# Shaping a minibinder for GldH

The target is the gliding motility lipoprotein GldH from Bacteroidota, or possibly one domain of it: MRIVFPFLLLAVFLSACDNTRVYEKNRDFDGRHWDVNDTTAFEFEIKDTAQRYNLYCNLRNTVSFPYARLFVNYSLEDSTGKPLQKKLVQTFLFDQETGKPQGTSGLGDIYDHRIRLMGNHRFPYAGKYNMRFEQYMRTDTLEGILAVGLRVEKAVAE

The starting binder has 63 residues: MTKEEVKEAYKKMSKEIGVEFDEDIFEEFIEEYLAEGGSLDEPPKKILRHYISFYYDKYFPGQ

The predicted pose of the binder on its target:
Amino acid sequence: MRIVFPFLLLAVFLSACDNTRVYEKNRDFDGRHWDVNDTTAFEFEIKDTAQRYNLYCNLRNTVSFPYARLFVNYSLEDSTGKPLQKKLVQTFLFDQETGKPQGTSGLGDIYDHRIRLMGNHRFPYAGKYNMRFEQYMRTDTLEGILAVGLRVEKAVAE
Amino acid sequence: MTKEEVKEAYKKMSKEIGVEFDEDIFEEFIEEYLAEGGSLDEPPKKILRHYISFYYDKYFPGQ
């Protein structure tokens, strides 16, 4: 009997990538801070208007972040820059009672978050869109934020 | 800016980001903001960011 099973297992393992991901990009902040005037934008493409999507804000913080809660404003824009939806979202980076870091632990004192923006969203046309993020904290220079990003994925029936 | 001008600018800006406006909460905020040395001459958007922290910390303190 030929050694076909190990090769088939390897091929299946290599094709086990995240098939729902349509777009995922992060922007690193070189100074380890997010300025209020730094409106990070992400351009992505939607090919299928019958498909529904989930949209997330990726966020990476250090434990030196000085607040328990983060406010982010997002603006989904069409290809002409017209806002389709604007909304404030909030998340706890630390448990407010205990101070315990939240999210997924990274290397060292770094934590990753995936903040849900929209679920089962249907886009009005096939083409390009922009997502803009703006930190909405009371300080103009927000220390302890290392990166912000956008993830767009196909919504799967559960 | 006067307090009324800040209030009207705030109503407009909070609606844009999906934050509910409550006049009683706004009046409480503005009293505290001024008492702690806040200025109505700051850009309205900066005052709004202070309100967001005030509102959520007071009424949604981490459920």

The site spans GldH's strands and neighboring loops. Target residues Phe71, Leu88 and Tyr136 offer a largely hydrophobic surface, with charges at Arg69, Lys87, Glu134, Arg138 and Asp140. The binder meets it with helix 3, the end of helix 1, the loop after that helix and its tail.

The structures and binding effects here are a prediction model's presumably sensible guesses, and none has been measured. Each candidate is built on and compared with the template, the best design so far.

## Helix 3 and the end of helix 1

What does Y56L do? The binder's Tyr56, in helix 3, lies against target Phe71, Leu88 and Gln90, and its backbone hydrogen-bonds to Arg69. The candidate ranks far lower and cannot be placed reliably on GldH. Leucine is hydrophobic, but probably cannot cover the surface that a ring does.

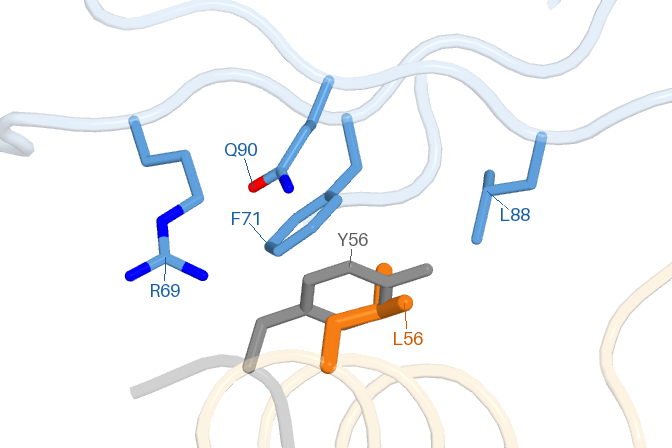
Y56L, with the old side chain in gray, the new one in orange, and target Arg69, Phe71, Leu88 and Gln90 in blue. Here and below, any dashes link polar atoms that lie close in one sampled model; the text counts only contacts that most of the models share.

How does R49H fare? Arg49, in the same helix, touches target Val36, Tyr136 and Met137, hydrogen-bonds to the Met137 backbone and forms a salt bridge with Asp140. Predicted affinity is far lower, and no convincing complex emerges. Histidine, shorter and mostly neutral, likely lacks the reach and charge for this loop.

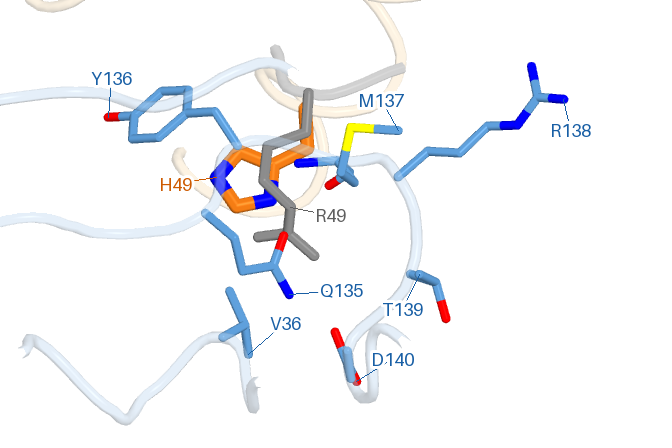
R49H beside target Val36, Tyr136, Met137 and Asp140.

What about I17T/Y56A? Besides the Tyr56 ring, this replaces Ile17 in helix 1, which rests against target Leu88 and Tyr136 and bonds backbone to backbone with Leu88. The predicted loss is large, and the binder's placement becomes uncertain. Both mutations remove hydrophobic surface, so either could contribute.

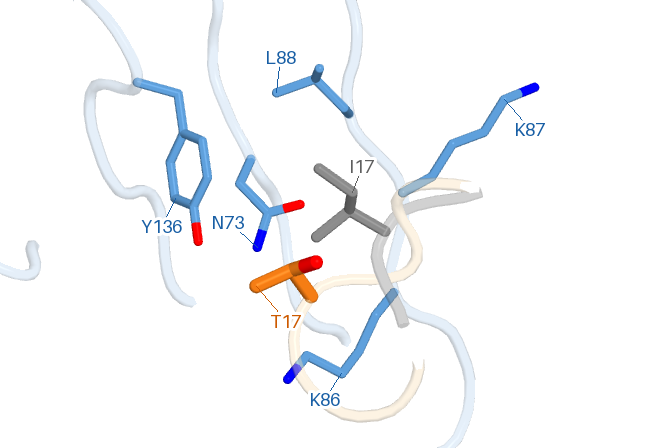
I17T near target Lys87, Leu88 and Tyr136.

What happens when charges become rings in E16W/K46Y? Glu16 in helix 1 only grazes target Lys86, while Lys46 in helix 3 pairs with target Asp140. This candidate ranks worse. Trp16 merely brushes target Lys86 and Lys87, Tyr46 finds no lasting partner, and binder Ile17 loses target Tyr136. A salt bridge seems to have been traded for rings with little to cover.

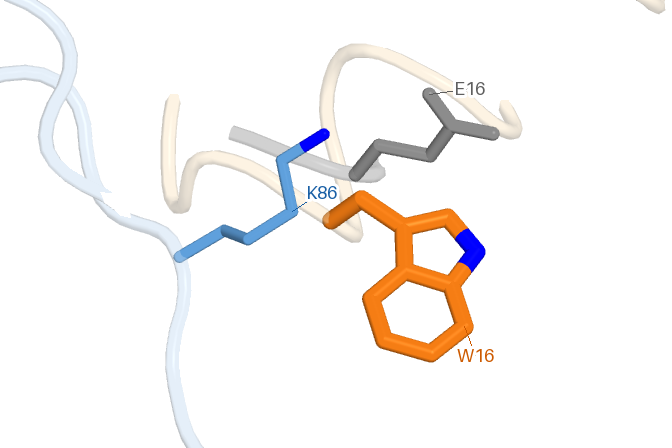
E16W beside target Lys86.

How does Y56F/P61L compare? It removes the hydroxyl from Tyr56, the ring on target Phe71 and Leu88, and replaces the tail's Pro61, which skims target Arg69, Phe92 and Gln96. The pair is predicted to destabilize the complex. Phe56 keeps the old contacts except Leu88, and Leu61 stays peripheral. The missing hydroxyl or a looser tail could be responsible.

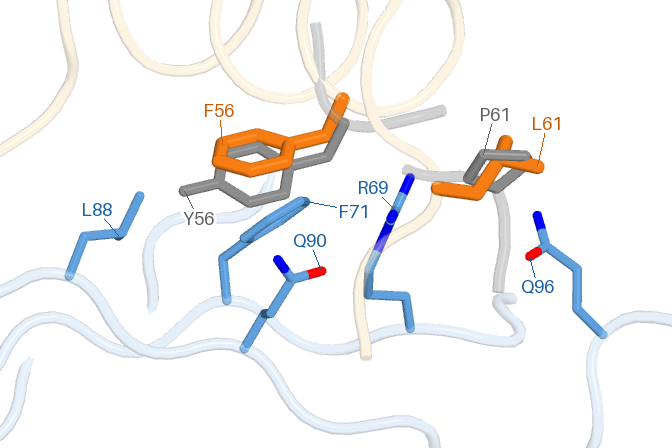
Y56F/P61L with target Arg69, Phe71, Leu88, Gln90 and Gln96.

## Around the target's Tyr136 and Leu88

What does L48F change, where helix 3's Leu48 leans on target Tyr136? The ranking is essentially unchanged. Phe48 meets the same ring, but the binder's Lys46 loses target Asp140 and its Ile52 loses target Leu88. Those losses may offset any benefit from the added bulk, and the template keeps leucine.

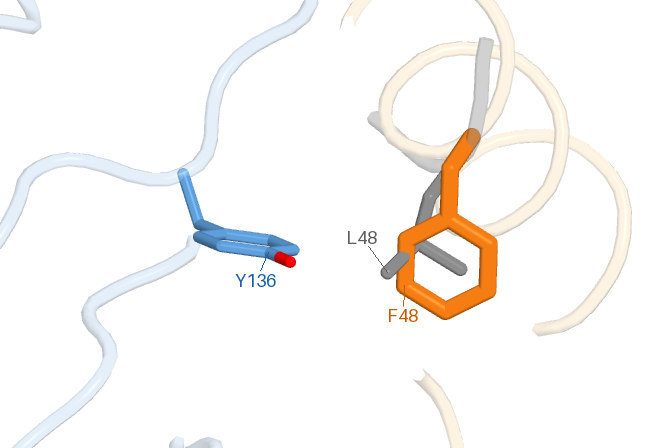
L48F beside target Tyr136.

What does I17A do on its own, trimming the side chain that meets target Leu88 and Tyr136? It ranks lower. Ala17 only skims target Lys86, Lys87 and Leu88, and the backbone bond is gone, although the backbone of binder Gln63 gains bonds to target Arg69 and Gln90. Isoleucine's bulk probably helps seat helix 1 against the strand.

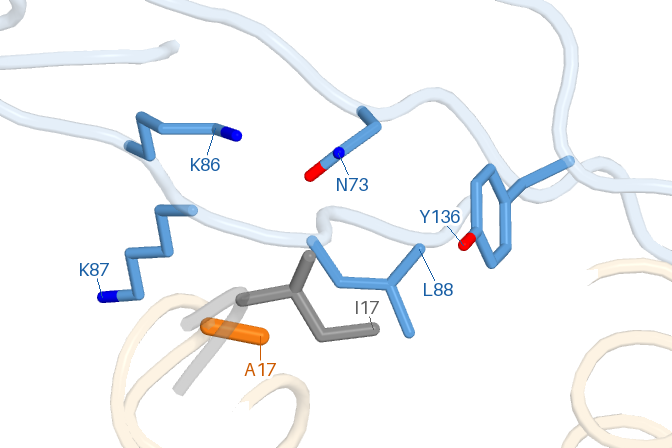
I17A near target Lys86, Lys87, Leu88 and Tyr136.

And I17Q, which offers that same hydrophobic patch a longer, polar side chain? Predicted affinity is lower again. Gln17 hydrogen-bonds to target Tyr136 but gives up Leu88. Elsewhere, binder Ser53 bonds to target Arg138 and Tyr56 settles against target Arg69, yet these additions apparently cannot replace isoleucine's fit.

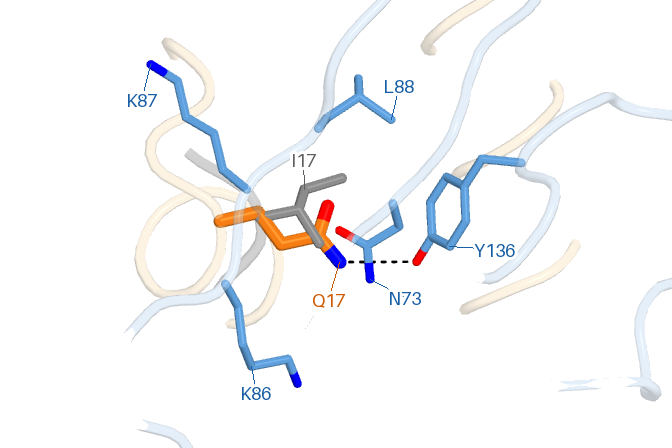
I17Q near target Asn73, Leu88 and Tyr136.

What comes of adding charges with S53R/Y56D? Ser53 in helix 3 lightly touches target Phe71 and Arg138, one turn from where Tyr56 covers Phe71 and Leu88. The result is a large predicted loss, with no dependable binding arrangement. Aspartate is a poor match for a hydrophobic surface, and Arg53 may repel target Arg138, but the effects cannot be separated.

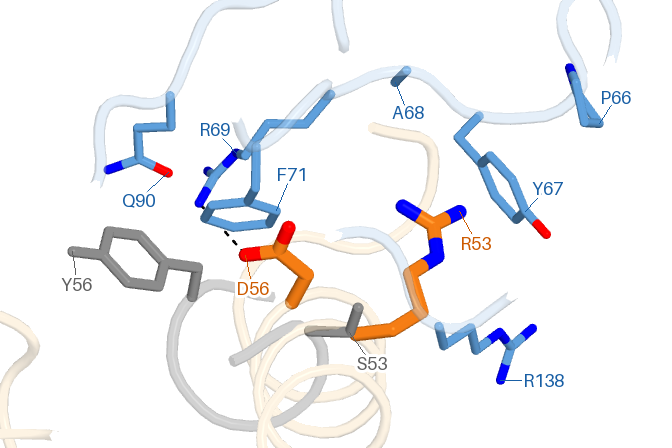
S53R/Y56D with target Arg69, Phe71, Gln90 and Arg138.

How about V19L, enlarging the binder loop residue that touches target Leu88? The candidate ranks about level and is not kept. Leu19 has no persistent contact, while binder Tyr56 gains one with target Arg69. The valine's contact may therefore be a minor one.

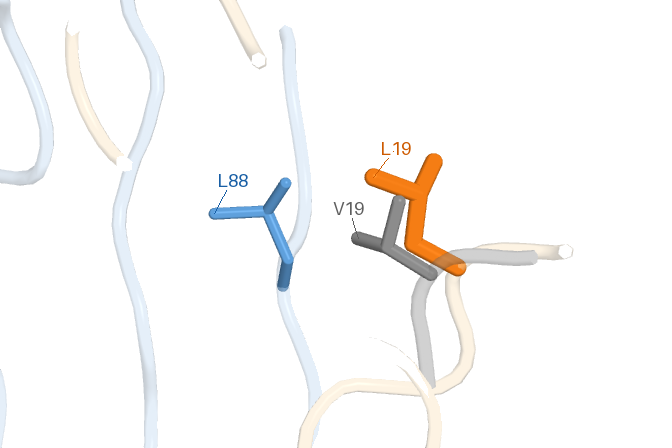
V19L beside target Leu88.

## The charged rim and helix 1

Does K46R alter anything at the salt bridge between binder Lys46 and target Asp140? Predicted affinity holds steady, so lysine stays. Arg46 makes the same bridge, suggesting that either positive side chain serves.

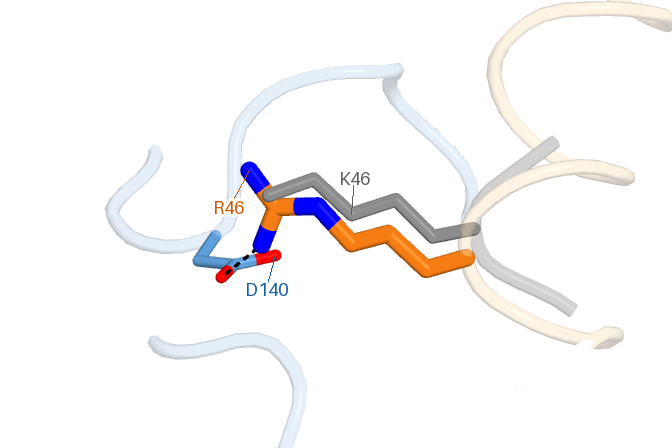
K46R beside target Asp140.

What does G18E/F60K bring? Gly18, just after helix 1, has no regular partner, and Phe60 in the tail bonds to target Arg69 through its backbone. The candidate ranks higher and becomes the template. Lys60 retains that bond, and Glu18 brushes target Lys86 and Lys87. The side chain of binder Ile17 shifts from target Leu88 to Lys87, while Ser53 gains a bond to target Arg138. An acid near lysines plausibly helps, as might a more polar tail, but neither mutation is tested alone.

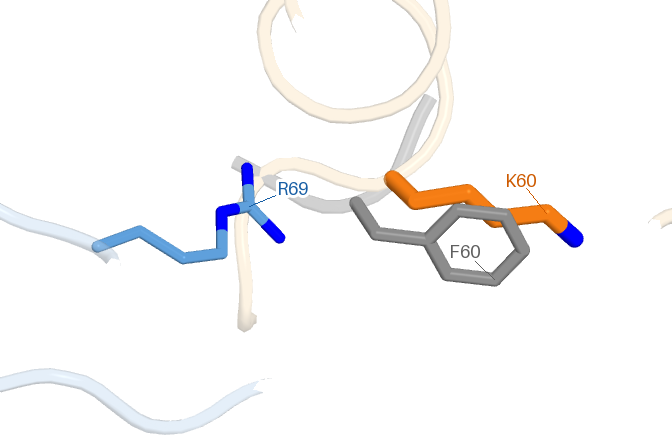
F60K beside target Arg69.

What follows from Y10L, at a helix 1 position with no sustained contact with GldH? The predicted gain is large, and the mutation joins the template. Leu10 makes no lasting contact either. Binder Glu18 now rests against target Lys87, and the bond from Ser53 to target Arg138 disappears. These small shifts do not explain so large a gain; leucine may improve how the binder's own helices fit together.

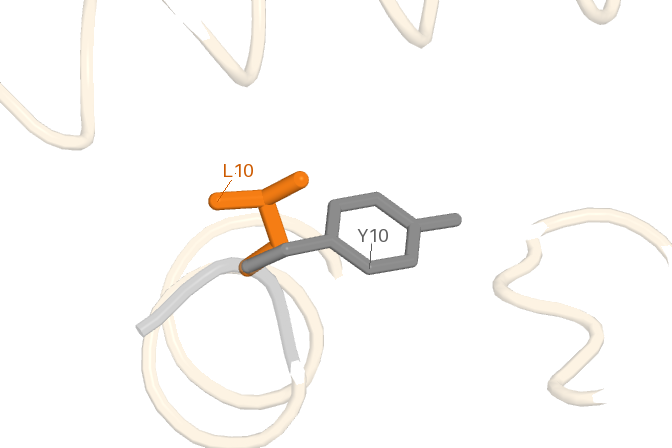
Y10L, with no target residue close enough to be drawn.

## Helix 3 and the tail

What happens with the smaller side chains of R49V/I52V? Arg49 engages the target loop from Tyr136 to Asp140, and Ile52 sits against target Phe71, Leu88 and Tyr136. The pair is predicted to destabilize the complex greatly. Val49 touches target Tyr136, Met137 and Arg138 but loses Val36, the hydrogen bond and the salt bridge, while Val52 no longer reaches Tyr136. As with R49H, losing arginine looks costly, though Val52 may share the blame.

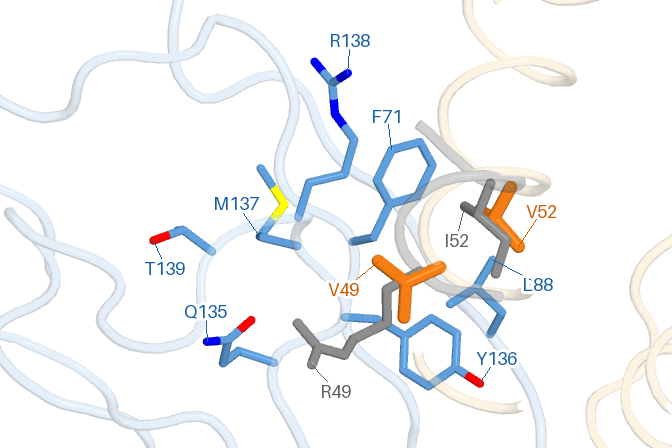
R49V/I52V with target Phe71, Leu88, Tyr136, Met137 and Arg138.

Where does P61I land, now that the backbone of binder Pro61 bonds to target Gln96? It ranks about the same and is left out. Ile61 only grazes Gln96, and binder Lys60 loses its bond to target Arg69, so these tail bonds seem to count for little.

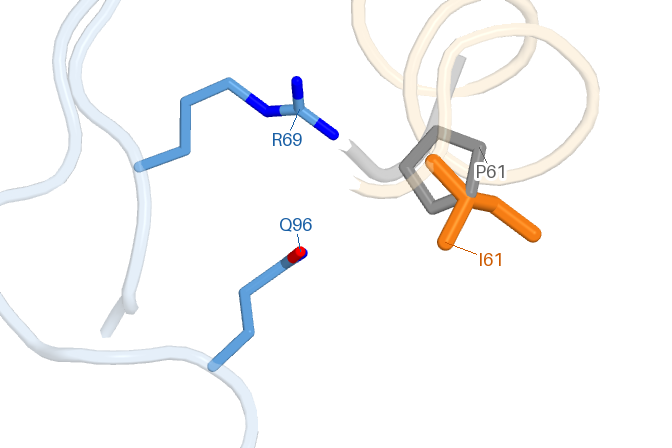
P61I near target Arg69 and Gln96.

What about Q63A, at the binder's terminal residue, whose backbone bonds to target Gln90? There is no clear predicted gain or loss, and glutamine remains. Ala63 makes the same bond, which presumably needs no particular side chain.

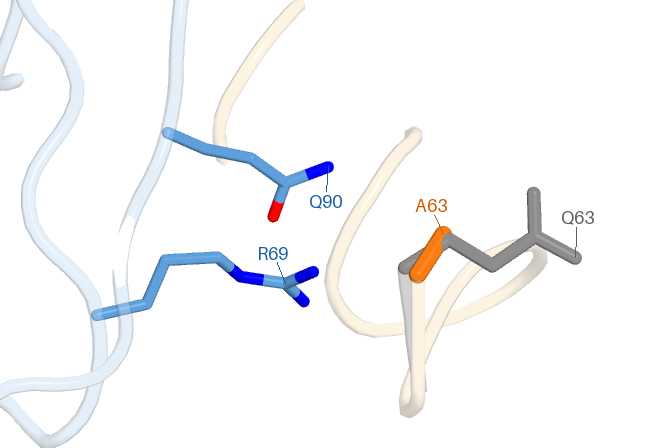
Q63A near target Arg69 and Gln90.

## The hydrophobic surface and its edges

How does L48H fare, replacing the leucine that lies against target Tyr136? It is predicted to stabilize the complex and is carried forward. His48 keeps the contact and adds a hydrogen bond to Tyr136. Binder Ile17 leaves that tyrosine for target Asn73 and Leu88, and Ser53 regains target Arg138. Since phenylalanine made no difference here, histidine's polarity is a likelier explanation than its ring alone.

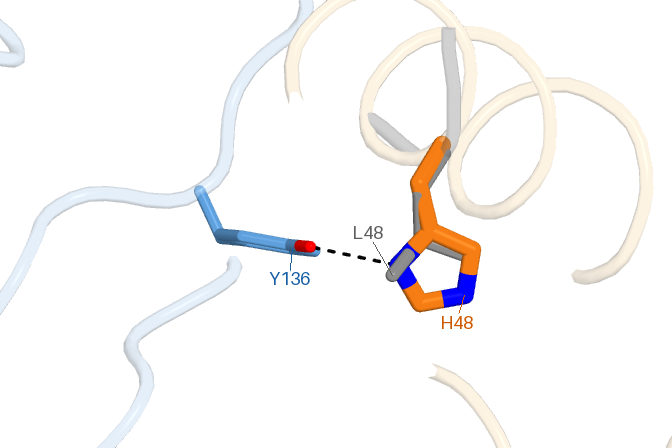
L48H beside target Tyr136.

What does I17K/Y56F do? Binder Ile17 now contacts target Asn73, Lys87 and Leu88, while Tyr56 contacts target Arg69, Phe71, Leu88 and Gln90. The candidate ranks far worse. Lys17 touches Asn73, Leu88 and Tyr136 on the target but loses Lys87 and the backbone bond to Leu88. The Phe56 ring no longer meets target Arg69 or Leu88. Repulsion from the target's lysines and the missing hydroxyl could both contribute.

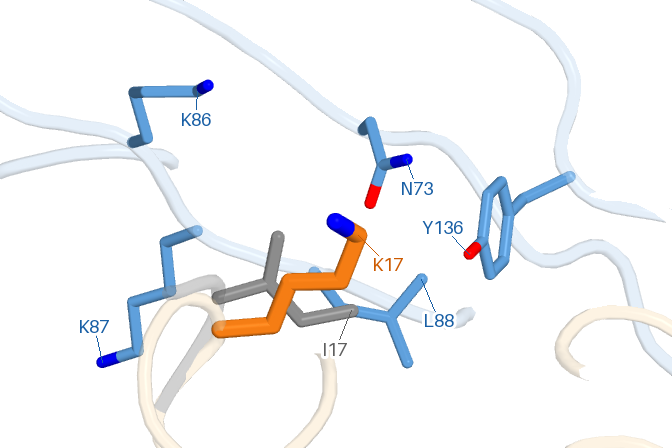
I17K near target Asn73, Lys86, Lys87, Leu88 and Tyr136.

## The whole interface

The best design carries Y10L/G18E/L48H/F60K, ranks far higher than the start and has a confidently predicted interface: MTKEEVKEALKKMSKEIEVEFDEDIFEEFIEEYLAEGGSLDEPPKKIHRHYISFYYDKYKPGQ

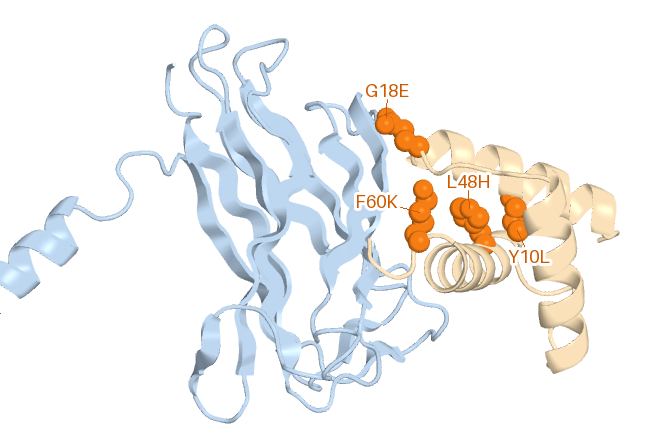
The final complex, with GldH in pale blue, the binder in pale orange and the side chains changed by Y10L/G18E/L48H/F60K as orange spheres.

Against GldH, the predictions favor a binder that covers target Phe71, Leu88 and Tyr136 with substantial side chains: isoleucine at 17, tyrosine at 56 and probably isoleucine at 52. They favor a long, positive arginine at 49 to reach the target's Met137 backbone and Asp140, and a histidine at 48 that both touches and hydrogen-bonds to target Tyr136.

At the rim, either lysine or arginine suits binder position 46, and Glu18 near target Lys87 is favored together with Lys60. Positions 61 and 63 tolerate the changes tried. Leucine is strongly preferred to tyrosine at 10, so residues outside the interface deserve attention too.

The predictions argue against small or polar residues at 17, losing the ring at 56, shortening Arg49, and trading the charges at 16 and 46 together for bulky rings.